Substitutions in a minibinder against a YjbF family lipoprotein

The target was a YjbF family lipoprotein from Pseudoxanthomonas.

Target sequence: MLMLAGCGTVMQTSVDFVRTAVAGKEDLSEAATKVAALPYASLLMDDGQYRAVMVLGNDDEGRLSWHSRQAVVFLCEGGVLCGTHGLRAGLDDARIEGDNPFTDLRTVGEAGITVSRRYDWRSGYRYGVPVTGQLRRVGQETVADPLGRSRSLARYEERLEGPGVEGTNTYWVDPATGVLWKSRQLAAPDVYLEISLIKPYRRRSQ

Starting binder sequence: DEEKIIKKAKRILKKNGIKDPELGSLFKLADKRYSLSFTFVEDDKEYWGLIVIPYDEDDPDSDGDFNFYTIDVN

The predicted pose of the binder on its target:
Amino acid sequence: MLMLAGCGTVMQTSVDFVRTAVAGKEDLSEAATKVAALPYASLLMDDGQYRAVMVLGNDDEGRLSWHSRQAVVFLCEGGVLCGTHGLRAGLDDARIEGDNPFTDLRTVGEAGITVSRRYDWRSGYRYGVPVTGQLRRVGQETVADPLGRSRSLARYEERLEGPGVEGTNTYWVDPATGVLWKSRQLAAPDVYLEISLIKPYRRRSQ
Amino acid sequence: DEEKIIKKAKRILKKNGIKDPELGSLFKLADKRYSLSFTFVEDDKEYWGLIVIPYDEDDPDSDGDFNFYTIDVN
């Protein structure tokens, strides 16, 4: 078996033909369909002002970069939003302190658990902001993805509290596989990213 | 150094058949690893592309482990 460095690096020399999504300029469901036909992992991102189909660009030991024409979104272990560039929310870093329940949300029940977080926001130069999340399973519901495919997903909510921070993250997980198909996560005070997988990432392309 | 990273990216793209890209945004993704978006026109079609390259000041001319892909924007 031949693996390049274990970082997911793959040389690509061919030209691929799929229209990329740009907010407000094209039908995103058509773009999502075209991108899903490619061998690349992809997702749909919406920050309330900008929507884009994004493709995986890099895997740095589980820190994944997702790219559109103008923006980068970083998702860390468990699909946790940990950085943005080119969006109205300026997130330099977001960390979970202690055990990370997002590696398998199915271990979290209705009684819930406490998540300790720390945010570094470029917006307002707010660094090291401690945020507490009260994370629990709240139900199950049918969720449509960007391709119009429906899945019965378990819904989790995380109520966030901290200095200048109040809000709720939401996560939709396939209870059979543990895949986080959709989430709505705080990117900056009062700004959320809605993230919907189109094609999940696998570290190895076999 | 941003200028040197861009120069490396352009060299790799040219070697792989993308000769006159219009450059977009450069981002640092990780230690010694960067992305550069770009566009180009081929056969009257516009493409968006992304290249991910390593860059090390101690070995600036090595191609290293890179990848790129392109998508038809029309």

All structures and outcomes here were computed rather than measured, with each substitution judged by how a model rated the predicted interface.

1. We begin with N67F, in the binder's fourth strand, where the asparagine only grazed target T9, M11 and G57. The design scored below the starting sequence, which remained the reference, meaning the best design so far. The model could not place the variant with confidence, so we can only suppose that a bulky ring fitted poorly where a small polar group had been.

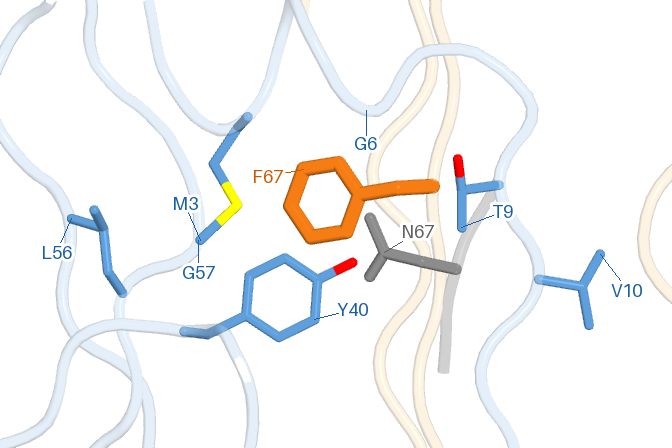
N67F is shown near target T9, V10 and G57, with the old side chain gray, the new one orange and the target's residues blue. In every panel, a dashed line is a polar contact in that particular model; the description keeps to bonds found in a majority of the models.

2. One position along, F68I replaced a phenylalanine that rested against target Q12. This was a better predicted binder and became the reference. The isoleucine just brushed target V10, the binder shifted, and its V52 lost contact with target G57. A beta-branched side chain may suit this strand, but the contacts did not explain the gain.

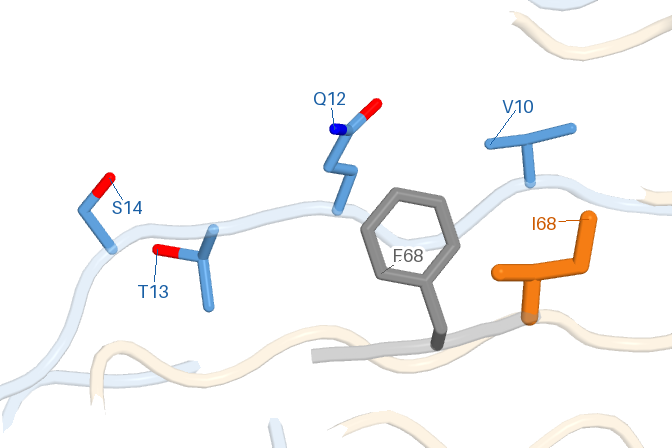
F68I is shown with target V10, Q12, T13 and S14.

3. This design combined F27V in the first strand with S35Q in the second. Binder F27 had packed against target V72 and H85, while S35 lightly touched target H67. The pair scored far below the reference and was dropped. No reliable pose emerged, and this design alone could not tell us whether the smaller residue at 27 or the longer one at 35 was responsible.

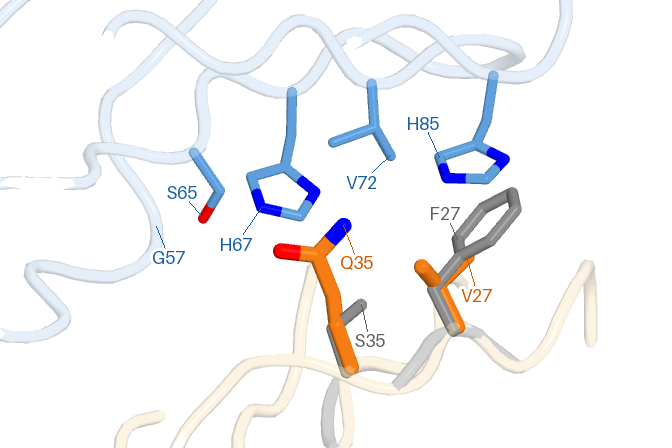
F27V and S35Q are laid onto the earlier design's pose, near target H67, V72 and H85.

4. A30Y put a tyrosine in the first strand, where the alanine sat against target D60. The predicted effect was negative, and the alanine stayed. The binder's placement became uncertain, perhaps because a space that held a methyl group could not take an aromatic ring.

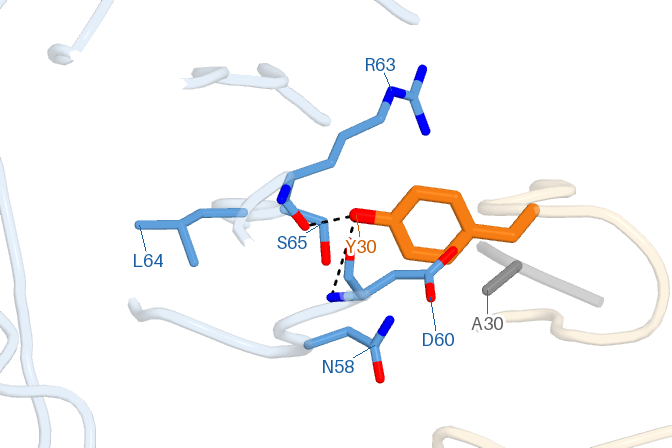
A30Y is shown with target N58, D60 and R63.

5. Next, N16W was paired with A30K. Binder N16, in the first helix, had no lasting contact with the target, and A30 lay against target D60. The result was a much poorer predicted binder, with no dependable pose, and it was set aside. A lysine might have been expected to pair with the aspartate, but its length may have mattered more than its charge. The tryptophan could also have been at fault.

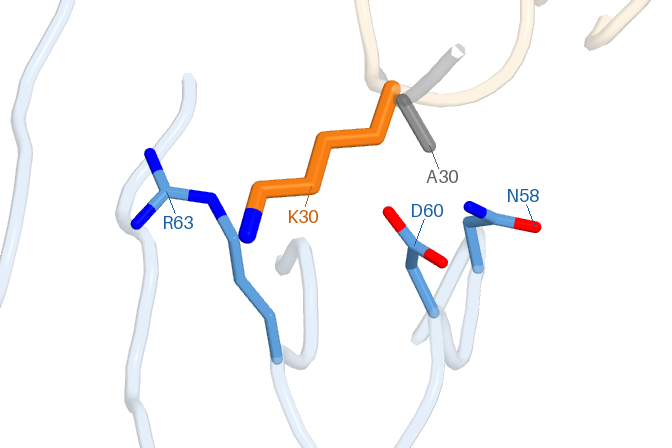
A30K is shown with target N58, D60 and R63.

6. A30G removed the methyl group that met target D60, while R33K replaced a second-strand arginine that hydrogen-bonded to target N58. The design scored about level with the reference and was not adopted. The glycine made no steady contact and the lysine barely reached N58, but the binder shifted and its Y69 gained a hydrogen bond to the backbone of target G57. These losses and gains may have cancelled.

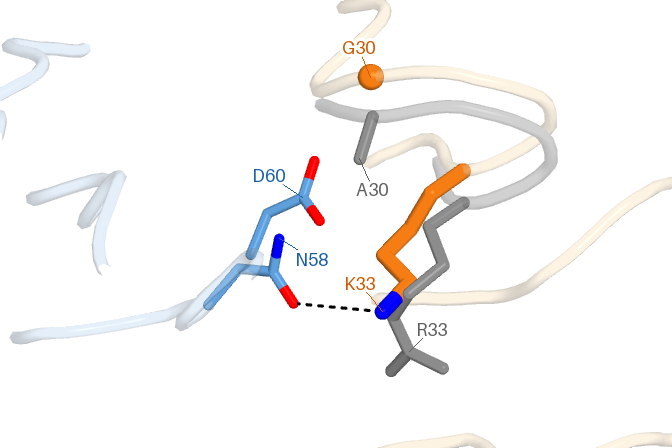
R33K and A30G are shown beside target N58 and D60.

7. Back in the fourth strand, I71F enlarged a side chain that packed against target V15 and F17. The predicted effect was neutral, so the reference stood. The ring kept both partners and also reached target T13, Y40 and V55. There seemed to be room for it, although touching more of the target brought no clear benefit here.

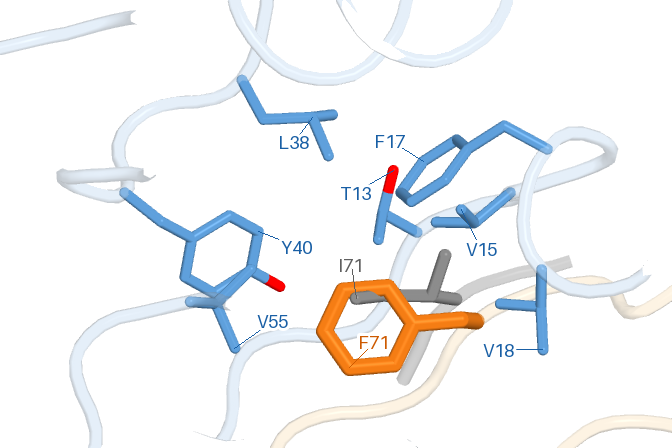
I71F is shown among target T13, V15, F17, Y40 and V55.

8. L29V and L50E came together. Binder L29, in the first strand, lay against target N58, H67 and F74 and made a backbone hydrogen bond to R63; binder L50, in the third, also leaned on H67. This design scored far below the reference and was discarded. It had no trustworthy pose. Valine may have been too short to fill the space, or glutamate may have been costly to bury, but the two effects could not be separated.

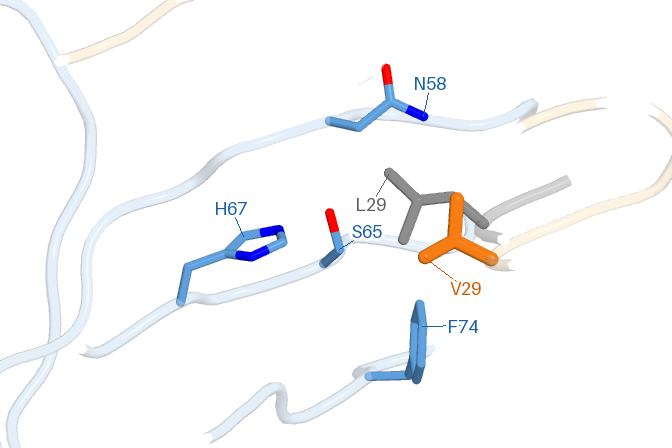
L29V is shown with target N58, H67 and F74.

9. K15I changed a lysine in the first helix that had no regular partner on the target. It gave a poorer predicted binder, and the lysine was kept. The pose shifted, yet the isoleucine found no steady partner either, so the contacts left this loss unexplained.

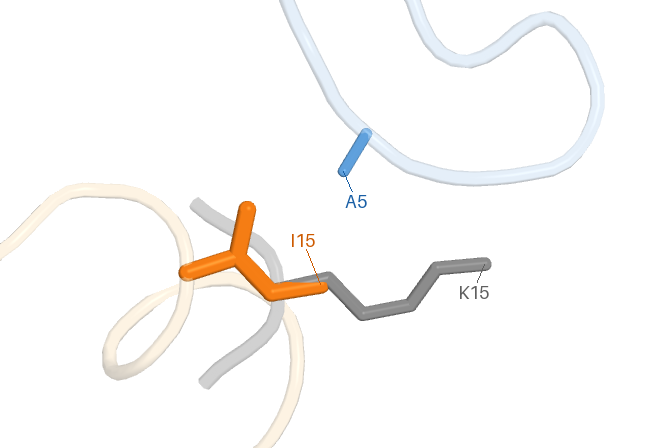
K15I is shown with target A5.

10. F27V now appeared alone, replacing the ring that lay on target V72 and H85. The design scored above the reference and took its place. Valine held both contacts, which suggested that a compact hydrophobic group was enough for this patch. The loss in design 3 therefore pointed to S35Q, by itself or in combination with the valine.

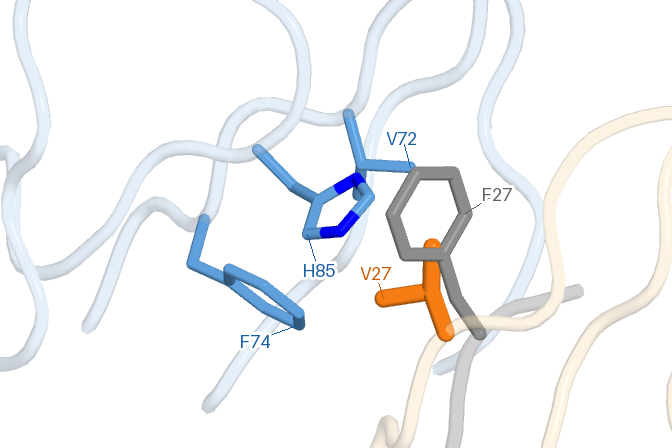
F27V is shown with target V72, F74 and H85.

11. A30Y was tried on this new reference, again replacing the alanine next to target D60. The predicted effect was strongly negative, and the reference held. Once more the model settled on no convincing pose. Limited room would fit all the results at this position, since only designs with alanine or glycine held up.

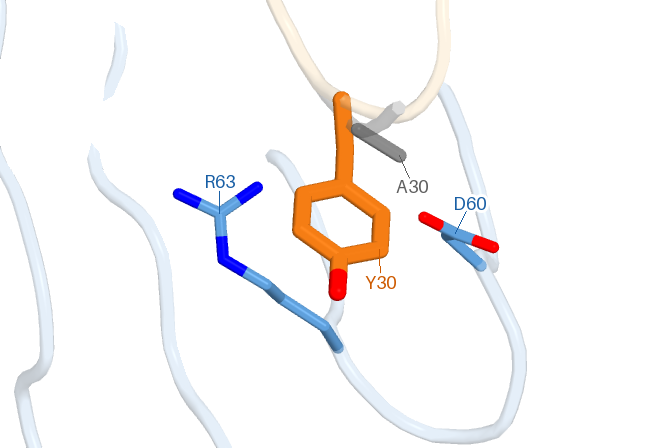
A30Y is shown beside target D60 and R63.

12. I71F also returned, at the isoleucine that touched target V15 and F17. This time it made a better predicted binder and was carried forward. The ring packed against target T13, V15, F17 and V55, plausibly covering this largely hydrophobic patch more fully. Only F27V distinguished this sequence from design 7, so the benefit may have depended on the background; the similar contacts did not say why.

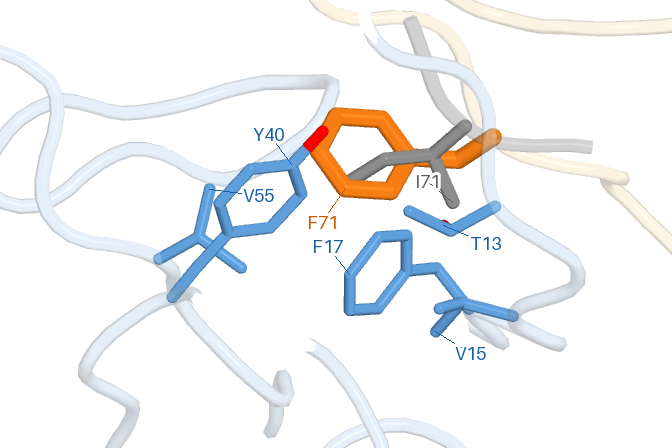
I71F is shown among target T13, V15, F17 and V55.

13. T70E altered a fourth-strand threonine that was hydrogen-bonded to target M11 and T13, including backbone-to-backbone pairing with both. The design scored below the reference and was not kept. The binder took a different pose, with the glutamate against target F17 and in a salt bridge with R19. Threonine favors strand geometry, and the new charge pair probably did not make up for the lost backbone pairing.

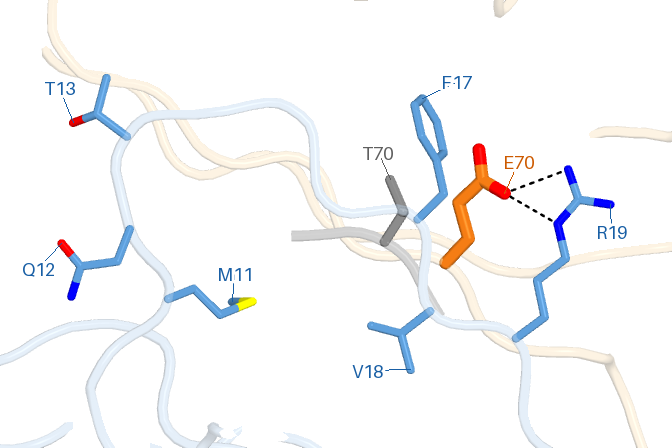
T70E is shown with target M11, T13, F17 and R19.

14. Next door, Y69F removed the hydroxyl from a ring that rested on target Y40. The prediction was essentially unchanged, and the tyrosine stayed. Phenylalanine still met Y40, though the pose shifted: binder F66 left target G8, binder D72 left target S14, and binder T70 lost its backbone pairing with target T13. The ring appeared to matter more than the hydroxyl.

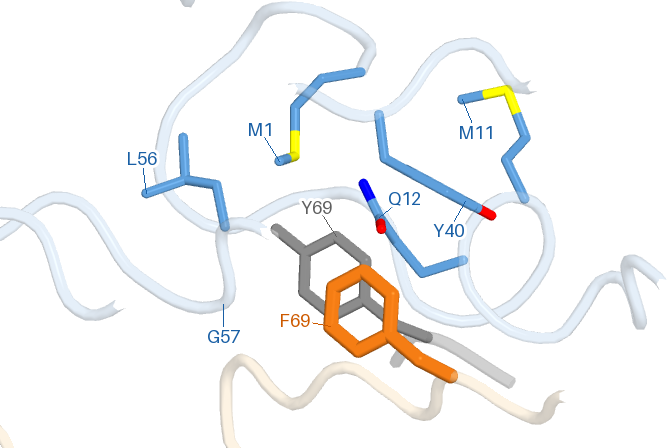
Y69F is shown with target Y40, L56 and G57.

15. F66M changed a loop residue that packed against target C7 and G8 and shared a backbone hydrogen bond with T9. It scored on a par with the reference, which was retained. In a shifted pose, methionine lay on target V15, while binder F71 lost target F17 and binder D72 lost target S14. The flexible hydrophobic side chain may simply have allowed a comparable arrangement.

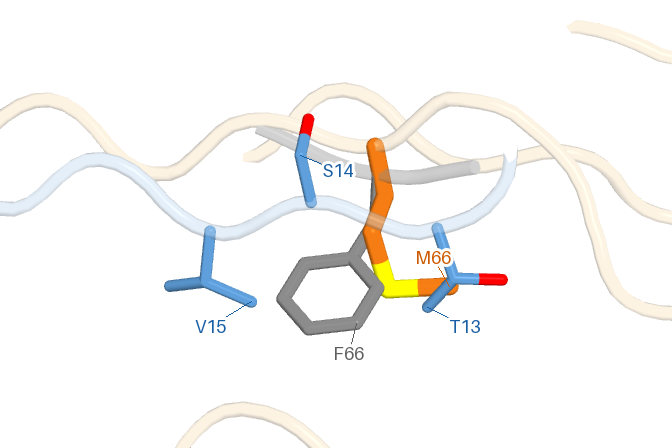
F66M is shown near target T13, S14 and V15, with the old binder laid onto the new pose.

16. R33K was combined with L50F. The arginine had hydrogen-bonded to target N58, and the leucine had packed against target H67. This was a far better predicted binder and became the reference. Lysine kept the bond to N58, and phenylalanine met both H67 and target G57. Elsewhere, binder V27 gained target F74, and binder F66 lost target G8. A flat ring could suit the space over a glycine and beside a histidine, but neither substitution was tested alone, so the credit went to the pair.

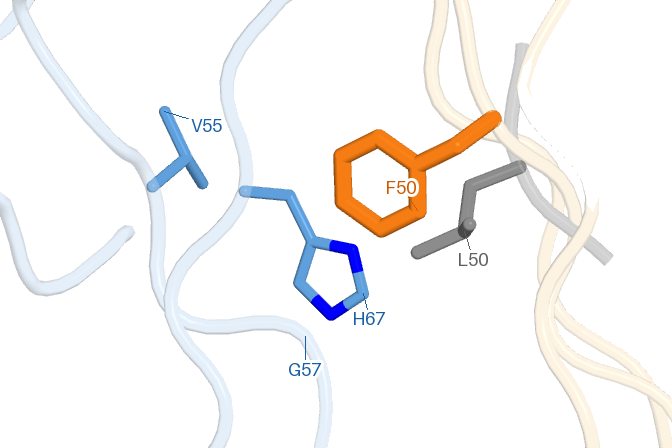
L50F is shown with target V55, G57 and H67.

Design 16 was the best overall. It carried F27V, R33K, L50F, F68I and I71F, scored far above the starting sequence, and had a confidently predicted interface.

Its sequence: DEEKIIKKAKRILKKNGIKDPELGSLVKLADKKYSLSFTFVEDDKEYWGFIVIPYDEDDPDSDGDFNIYTFDVN

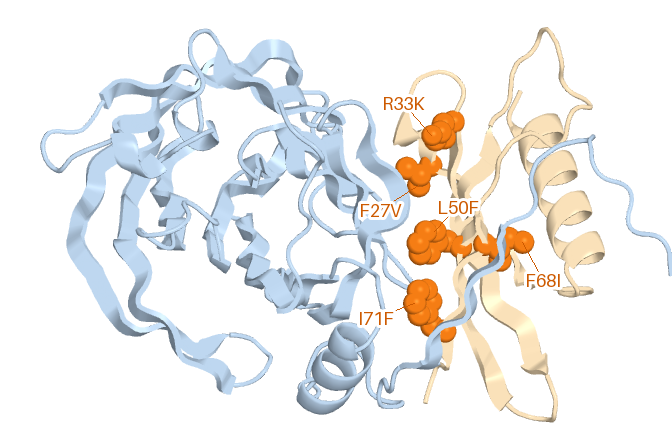
The whole final complex is shown with the target pale blue, the binder pale orange and the side chains that differ from the start as orange spheres.

So what did this target want? The predictions favored hydrophobic side chains, sized to their sites, laid across the target's strands. On the binder's first strand, that meant a compact valine at 27 against target V72, F74 and H85, leucine at 29 against N58, H67 and F74, and a small residue at 30 beside D60. Aromatic rings served elsewhere, with binder F50 on target G57 and H67, Y69 or a phenylalanine on target Y40, and F71 on target V55. At binder position 68 isoleucine was preferred to phenylalanine, while 66 accepted phenylalanine or methionine.

Polar contacts completed the modelled interface. Binder K33 hydrogen-bonded to target N58, binder E46 formed a salt bridge with target R69, and binder D72 paired its backbone with target V15. Binder W48 also lay against target F17, S68 and R69, but like E46 and D72 it was never varied.

The predictions disfavored bulk at binder position 30, phenylalanine at 67, glutamate in place of T70 and isoleucine at 15. Glutamine at 35 and the pairing of valine at 29 with glutamate at 50 also looked worth avoiding, although that evidence came only from double substitutions.